# Substitutions in a nanobody directed at small ribosomal subunit protein uS9

The target is small ribosomal subunit protein uS9: MKPLVQTTGRRKSAIARVRFRAGEGKITVNGRTVEDYFPNDTHRMILTEPLRVAEAADRYDIDATMDGGGPTGQAGAMRLGIARGLAELDPEDRAALKQAGFLTRDARAKESKKYGLKKARKAPQYSKR

The starting nanobody, numbered sequentially along its chain, is: EVQLVESGGGVVQPGGSLRLSCAASGFTISENTNYWYRQAAGIERELIASISSDGTTEYVDSVKGRFTISRDNSENTMYLQMNSLRAEDTGLYYCAATVRRSPGSKRRIFYWGQGTLVTVSS

All structures and binding effects described here are computed, and none has been measured.

## CDR2 and the tip of CDR3

Variant 1 carries E58→R in CDR2, and predicted affinity decreases relative to the starting design, which serves as the parent. The binder's E58 forms a salt bridge with target R52, whereas the variant cannot be placed reliably on the target. An arginine here would plausibly turn attraction into repulsion.

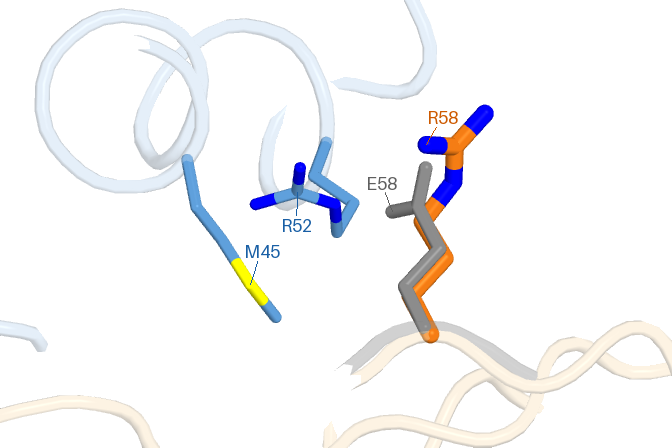
E58→R, overlaid on the parent's pose near target M45 and R52, with the old side chain in gray, the new one in orange and target residues in blue. These views use one predicted model apiece and draw its polar contacts as dashes; a bond that most other predictions lack is treated as absent in the text.

Variant 2, S53→R in CDR2, underperforms in silico. The serine has no consistent target contact to lose, and the variant's binding geometry is uncertain, so the contacts do not explain the result.

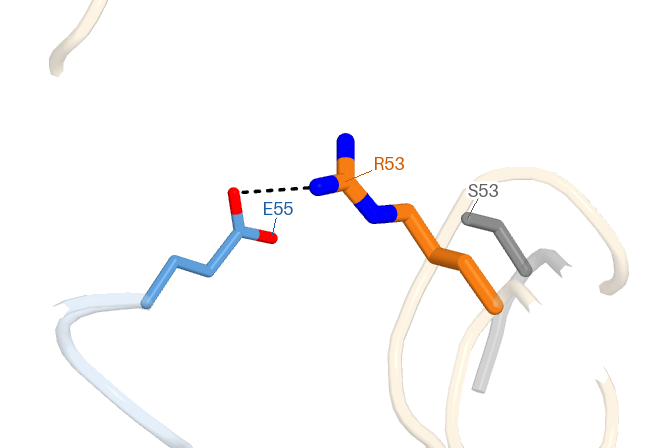
S53→R, shown with target E55.

In variant 3, the CDR3 substitution R107→K is predicted to diminish binding. The arginine rests against target E92, and no dependable arrangement emerges with lysine. Since the charge is retained, the difference may lie in arginine's longer reach or flat guanidinium group.

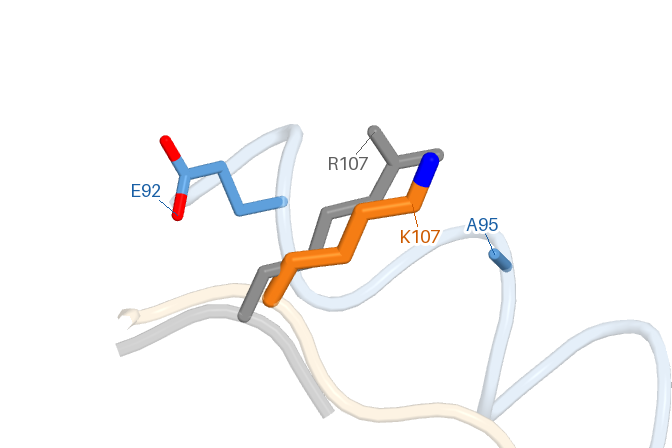
R107→K beside target E92 and A95.

## Aromatic side chains near target R52 and V53

Variant 4 introduces Y35→D in CDR1 and is a poorer predicted binder. The parent's tyrosine lies against target R52, but the variant has no well-defined pose. Although aspartate complements arginine in charge, it may be too short and polar to replace the ring.

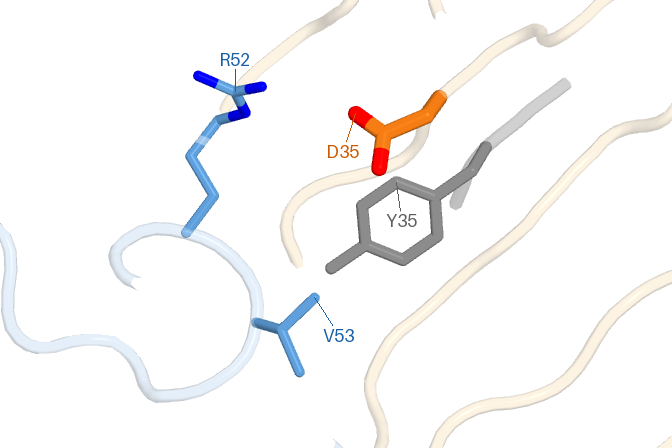
Y35→D with target R52 and V53.

With Y35→W, variant 5, the modelled interaction gets weaker. Its placement is uncertain too, so whether tryptophan keeps the contact with target R52 is unknown. Aromatic character alone appears insufficient, perhaps because the larger ring fits poorly.

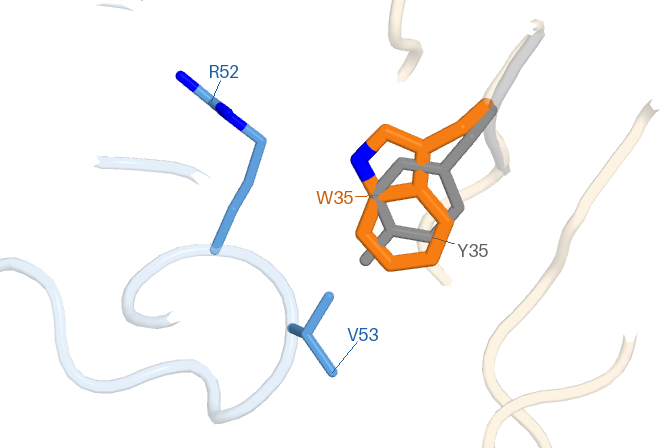
Y35→W, superposed on the parent's pose near target R52 and V53.

Variant 6 makes the CDR3 substitution F110→I, and predicted affinity decreases. The phenylalanine sits against the target's helical residues V53, A96, Q99 and A100, and its backbone hydrogen-bonds to Q99. The variant yields no trustworthy complex; a smaller, branched side chain probably covers this largely nonpolar patch less well.

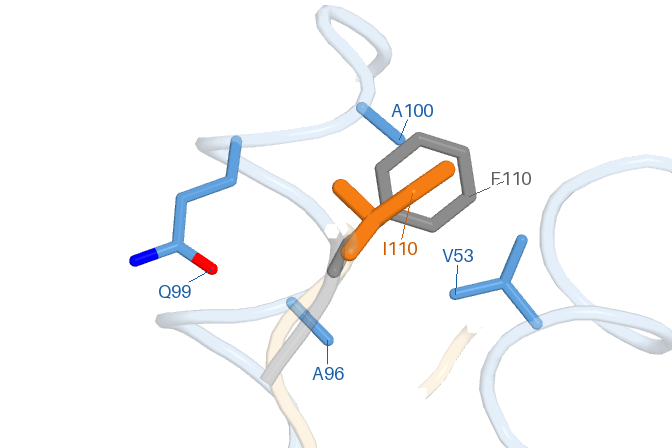
F110→I, overlaid on the parent's pose among target V53, A96, Q99 and A100.

## The surface around target E55, D93 and Q99

Variant 7 combines T33→Y in CDR1, S53→R in CDR2 and R108→K in CDR3, and it outperforms the parent in silico by a wide margin. The pose shifts, and two binder positions that lacked steady contacts now meet target E55: Y33 packs against it and R53 forms a salt bridge.

Like the arginine before it, the binder's K108 touches target A54 and pairs with D93. It gives up the contacts with E55 and a hydrogen bond to the A54 backbone, but also avoids a close approach to the target's positive R59. Because S53→R alone underperforms in silico, its effect seems to depend on context, perhaps on position 108 releasing E55. No single substitution can be credited, and all three pass into the new parent.

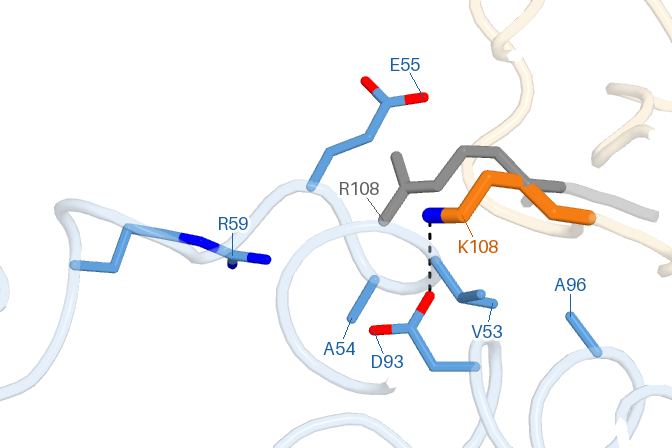
R108→K with target V53, A54, E55, R59, D93 and A96.

Variant 8 adds I109→N in CDR3, and predicted affinity increases greatly. Isoleucine only grazes target A95, A96 and Q99, whereas asparagine, in an adjusted pose, lies against Q99 and hydrogen-bonds to it. An amide apparently suits this glutamine better than a hydrocarbon does. This variant becomes the parent.

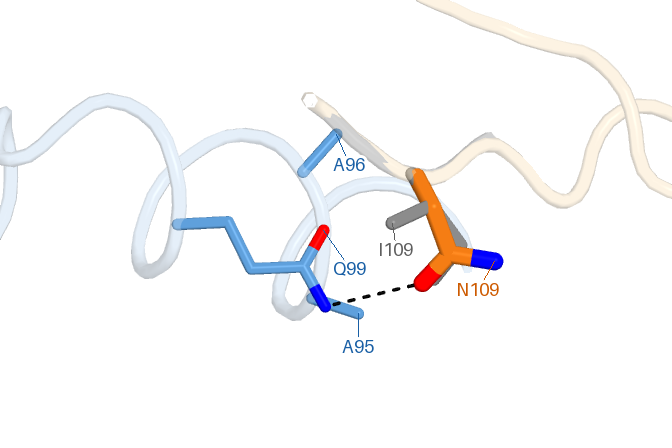
I109→N next to target A95, A96 and Q99.

Variant 9, with R53→Q, K108→S and N109→E, is a far poorer predicted binder. The replaced residues supply salt bridges to target E55 and D93 and the hydrogen bond to Q99, and the variant has no reliable pose. Removing two positive charges and adding a negative one probably suits this acidic surface badly, though the individual effects cannot be separated.

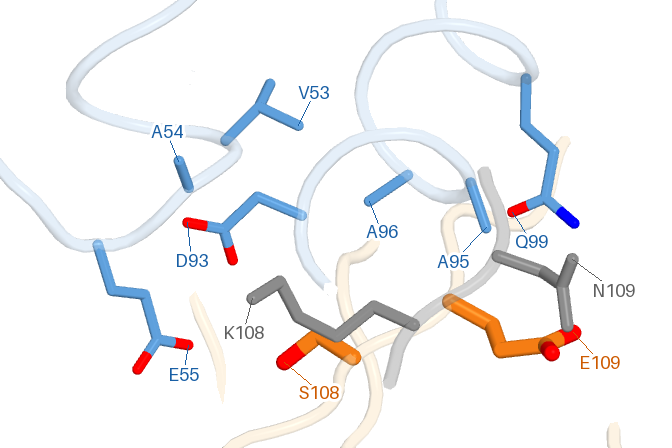
K108→S and N109→E with target V53, A54, E55, D93, A95, A96 and Q99.

## Target R52, D90 and the nonpolar patch

In variant 10, E58→Y in CDR2 makes the modelled interaction much weaker. Tyrosine still touches target R52 but cannot form the salt bridge. The binder also moves, and its framework Y37 loses packing against target E49. Together with variant 1, this suggests that position 58 needs its negative charge.

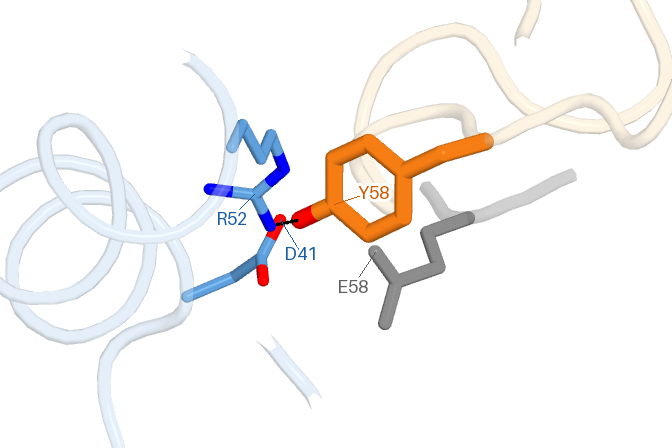
E58→Y near target D41 and R52.

Variant 11, K106→R in CDR3, leaves predicted affinity about the same. Lysine only brushes target D90, E92 and D93, while arginine forms a salt bridge with D90. The pairing may be too exposed to water to add much, and the parent is retained.

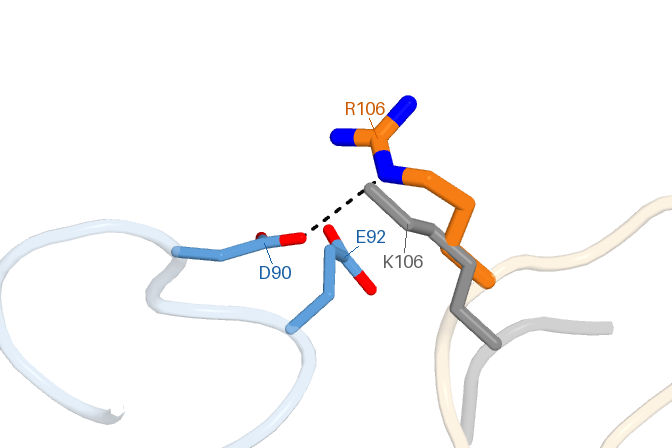
K106→R beside target D90 and E92.

Variant 12 carries F110→V and is predicted to diminish binding sharply. The ring that covers target V53, A96, Q99 and A100 is gone, and the binder's position becomes uncertain. As with isoleucine, a smaller aliphatic side chain seems unable to fill the site.

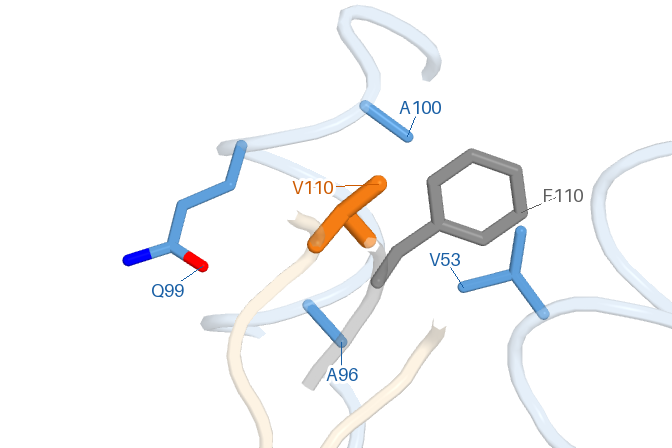
F110→V among target V53, A96, Q99 and A100.

## CDR1 and the adjoining CDR3 positions

Variant 13 joins I29→F in CDR1 with R101→Y and K106→R in CDR3, and performs about as well as the parent in silico. Binder positions 29 and 101 make no persistent target contact before or after, and R106 again pairs with target D90. A change in pose brings the binder's Y33 and Y35 against target R52 without a net gain, and the substitutions are not kept.

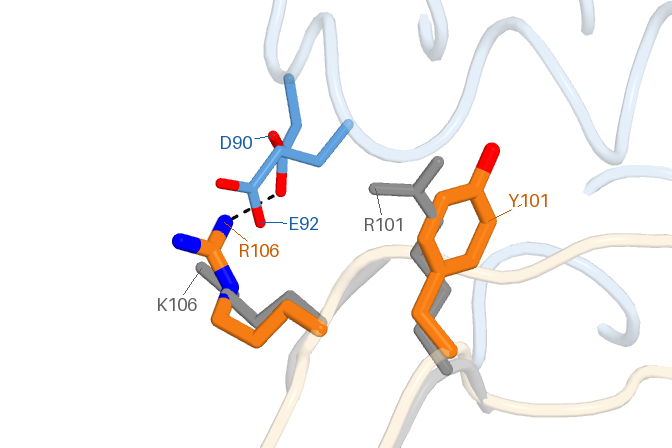
K106→R and R101→Y, shown with target D90 and E92.

Predicted affinity decreases steeply for variant 14, Y35→E. In this parent the tyrosine only skims target R52 and V53, and glutamate keeps just the light contact with V53. The binder settles differently: its Y33 stops packing against target E55 and instead packs and hydrogen-bonds with R52, while its E58 reaches target M45. Binder L47 loses its packing with R52, and binder D61 its backbone hydrogen bond to target D41. With aspartate, tryptophan and glutamate all disfavored, Y35 may help seat the interface despite making little direct contact.

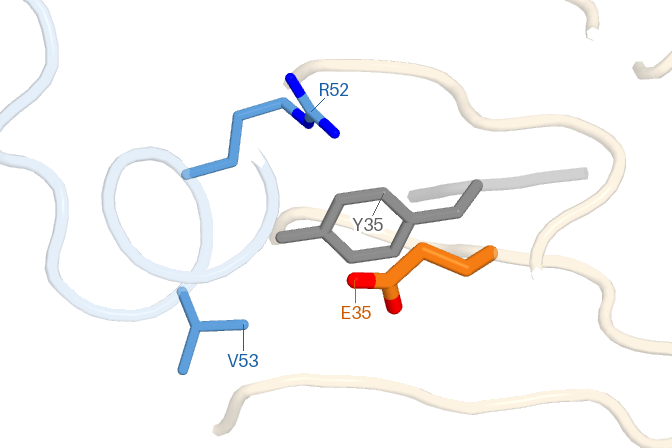
Y35→E with target R52 and V53.

Variant 15 contains I29→F, Y33→E and, in CDR3, R100→H, and it underperforms heavily in silico. Packing by Y33 against target E55 gives way to two negative charges close together, and the salt bridge from R100 to E55 becomes a hydrogen bond. The pose moves, bringing binder Y35 against target R52. Repulsion at position 33 is a plausible cause, although no variant isolates it.

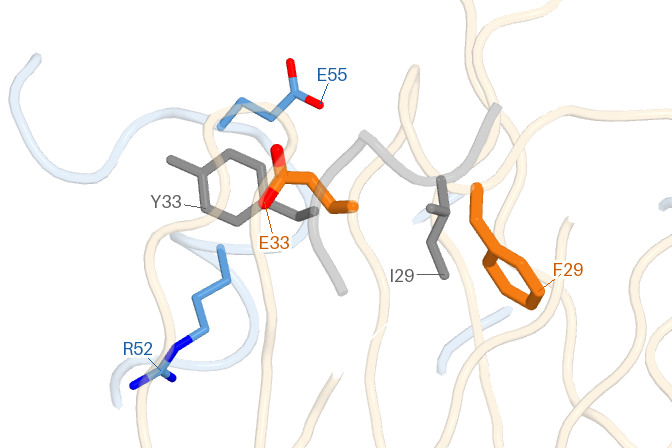
Y33→E and I29→F, shown with target R52 and E55.

With N34→T in CDR1, variant 16, the modelled interaction gets stronger. Neither side chain makes a steady target contact, but in the altered pose binder Y33 gains packing against target R52, and binder R53 against target E55. The effect is probably indirect, perhaps through the way threonine supports the loop. This variant becomes the parent.

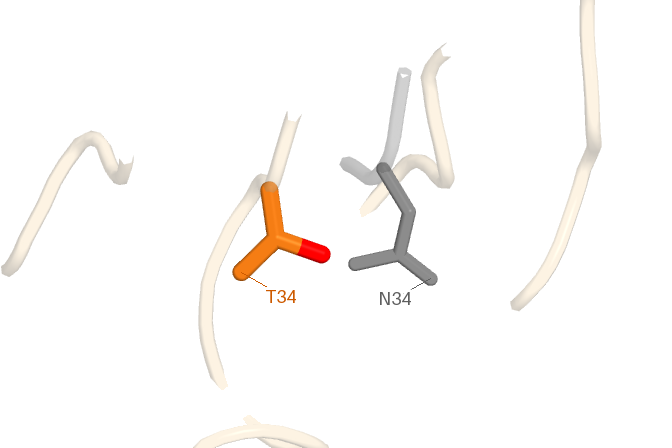
N34→T, with no target residue near enough to be drawn.

Variant 17 makes R100→H alone, and predicted binding is essentially unchanged, so the parent stays. A hydrogen bond again replaces the salt bridge to target E55, and the pose shifts. A full charge here seems dispensable, possibly because binder R53 also pairs with E55. This suggests that R100→H is not the main liability in variant 15, although the two parents differ.

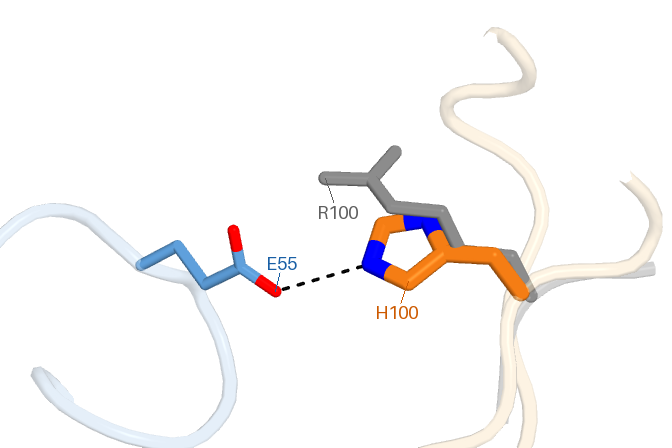
R100→H beside target E55.

## The whole interface

Variant 16 is the best design overall and a far better predicted binder than the start. It carries T33→Y, N34→T, S53→R, R108→K and I109→N, and its interface is modelled with confidence.

Its sequence is: EVQLVESGGGVVQPGGSLRLSCAASGFTISENYTYWYRQAAGIERELIASISRDGTTEYVDSVKGRFTISRDNSENTMYLQMNSLRAEDTGLYYCAATVRRSPGSKRKNFYWGQGTLVTVSS

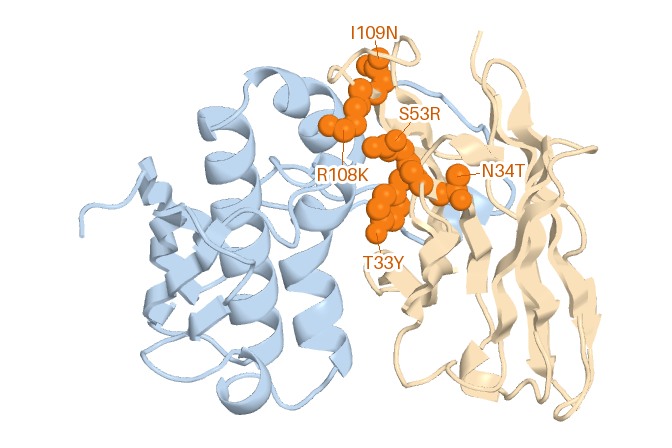
The final complex, with the target in pale blue, the binder in pale orange and the side chains that differ from the start as orange spheres.

The predictions favor a binder that matches the target's charges locally. This means an acidic residue at position 58 opposite target R52, together with the combination of Y33 and R53 around target E55 and K108 at target D93. They also favor phenylalanine at 110 over the nonpolar patch, asparagine at 109 for target Q99, tyrosine at 35, threonine at 34 and, as tested in the starting design, arginine at 107. Positions 100 and 106 tolerate histidine and arginine, respectively.

The binder's framework supplies further modelled contacts that no variant tests directly. Its Y37 hydrogen-bonds to target E49, and its E44 pairs with target R11 and R79. Its L47 and V60 lie against target M45, and its W112 meets target Q99 and A100.

The predictions argue against smaller aliphatic side chains at 110, loss of the negative charge at 58, and acidic or bulkier residues at 35. They also disfavor combinations that remove positive charge and add negative charge opposite the target surface around E55 and D93.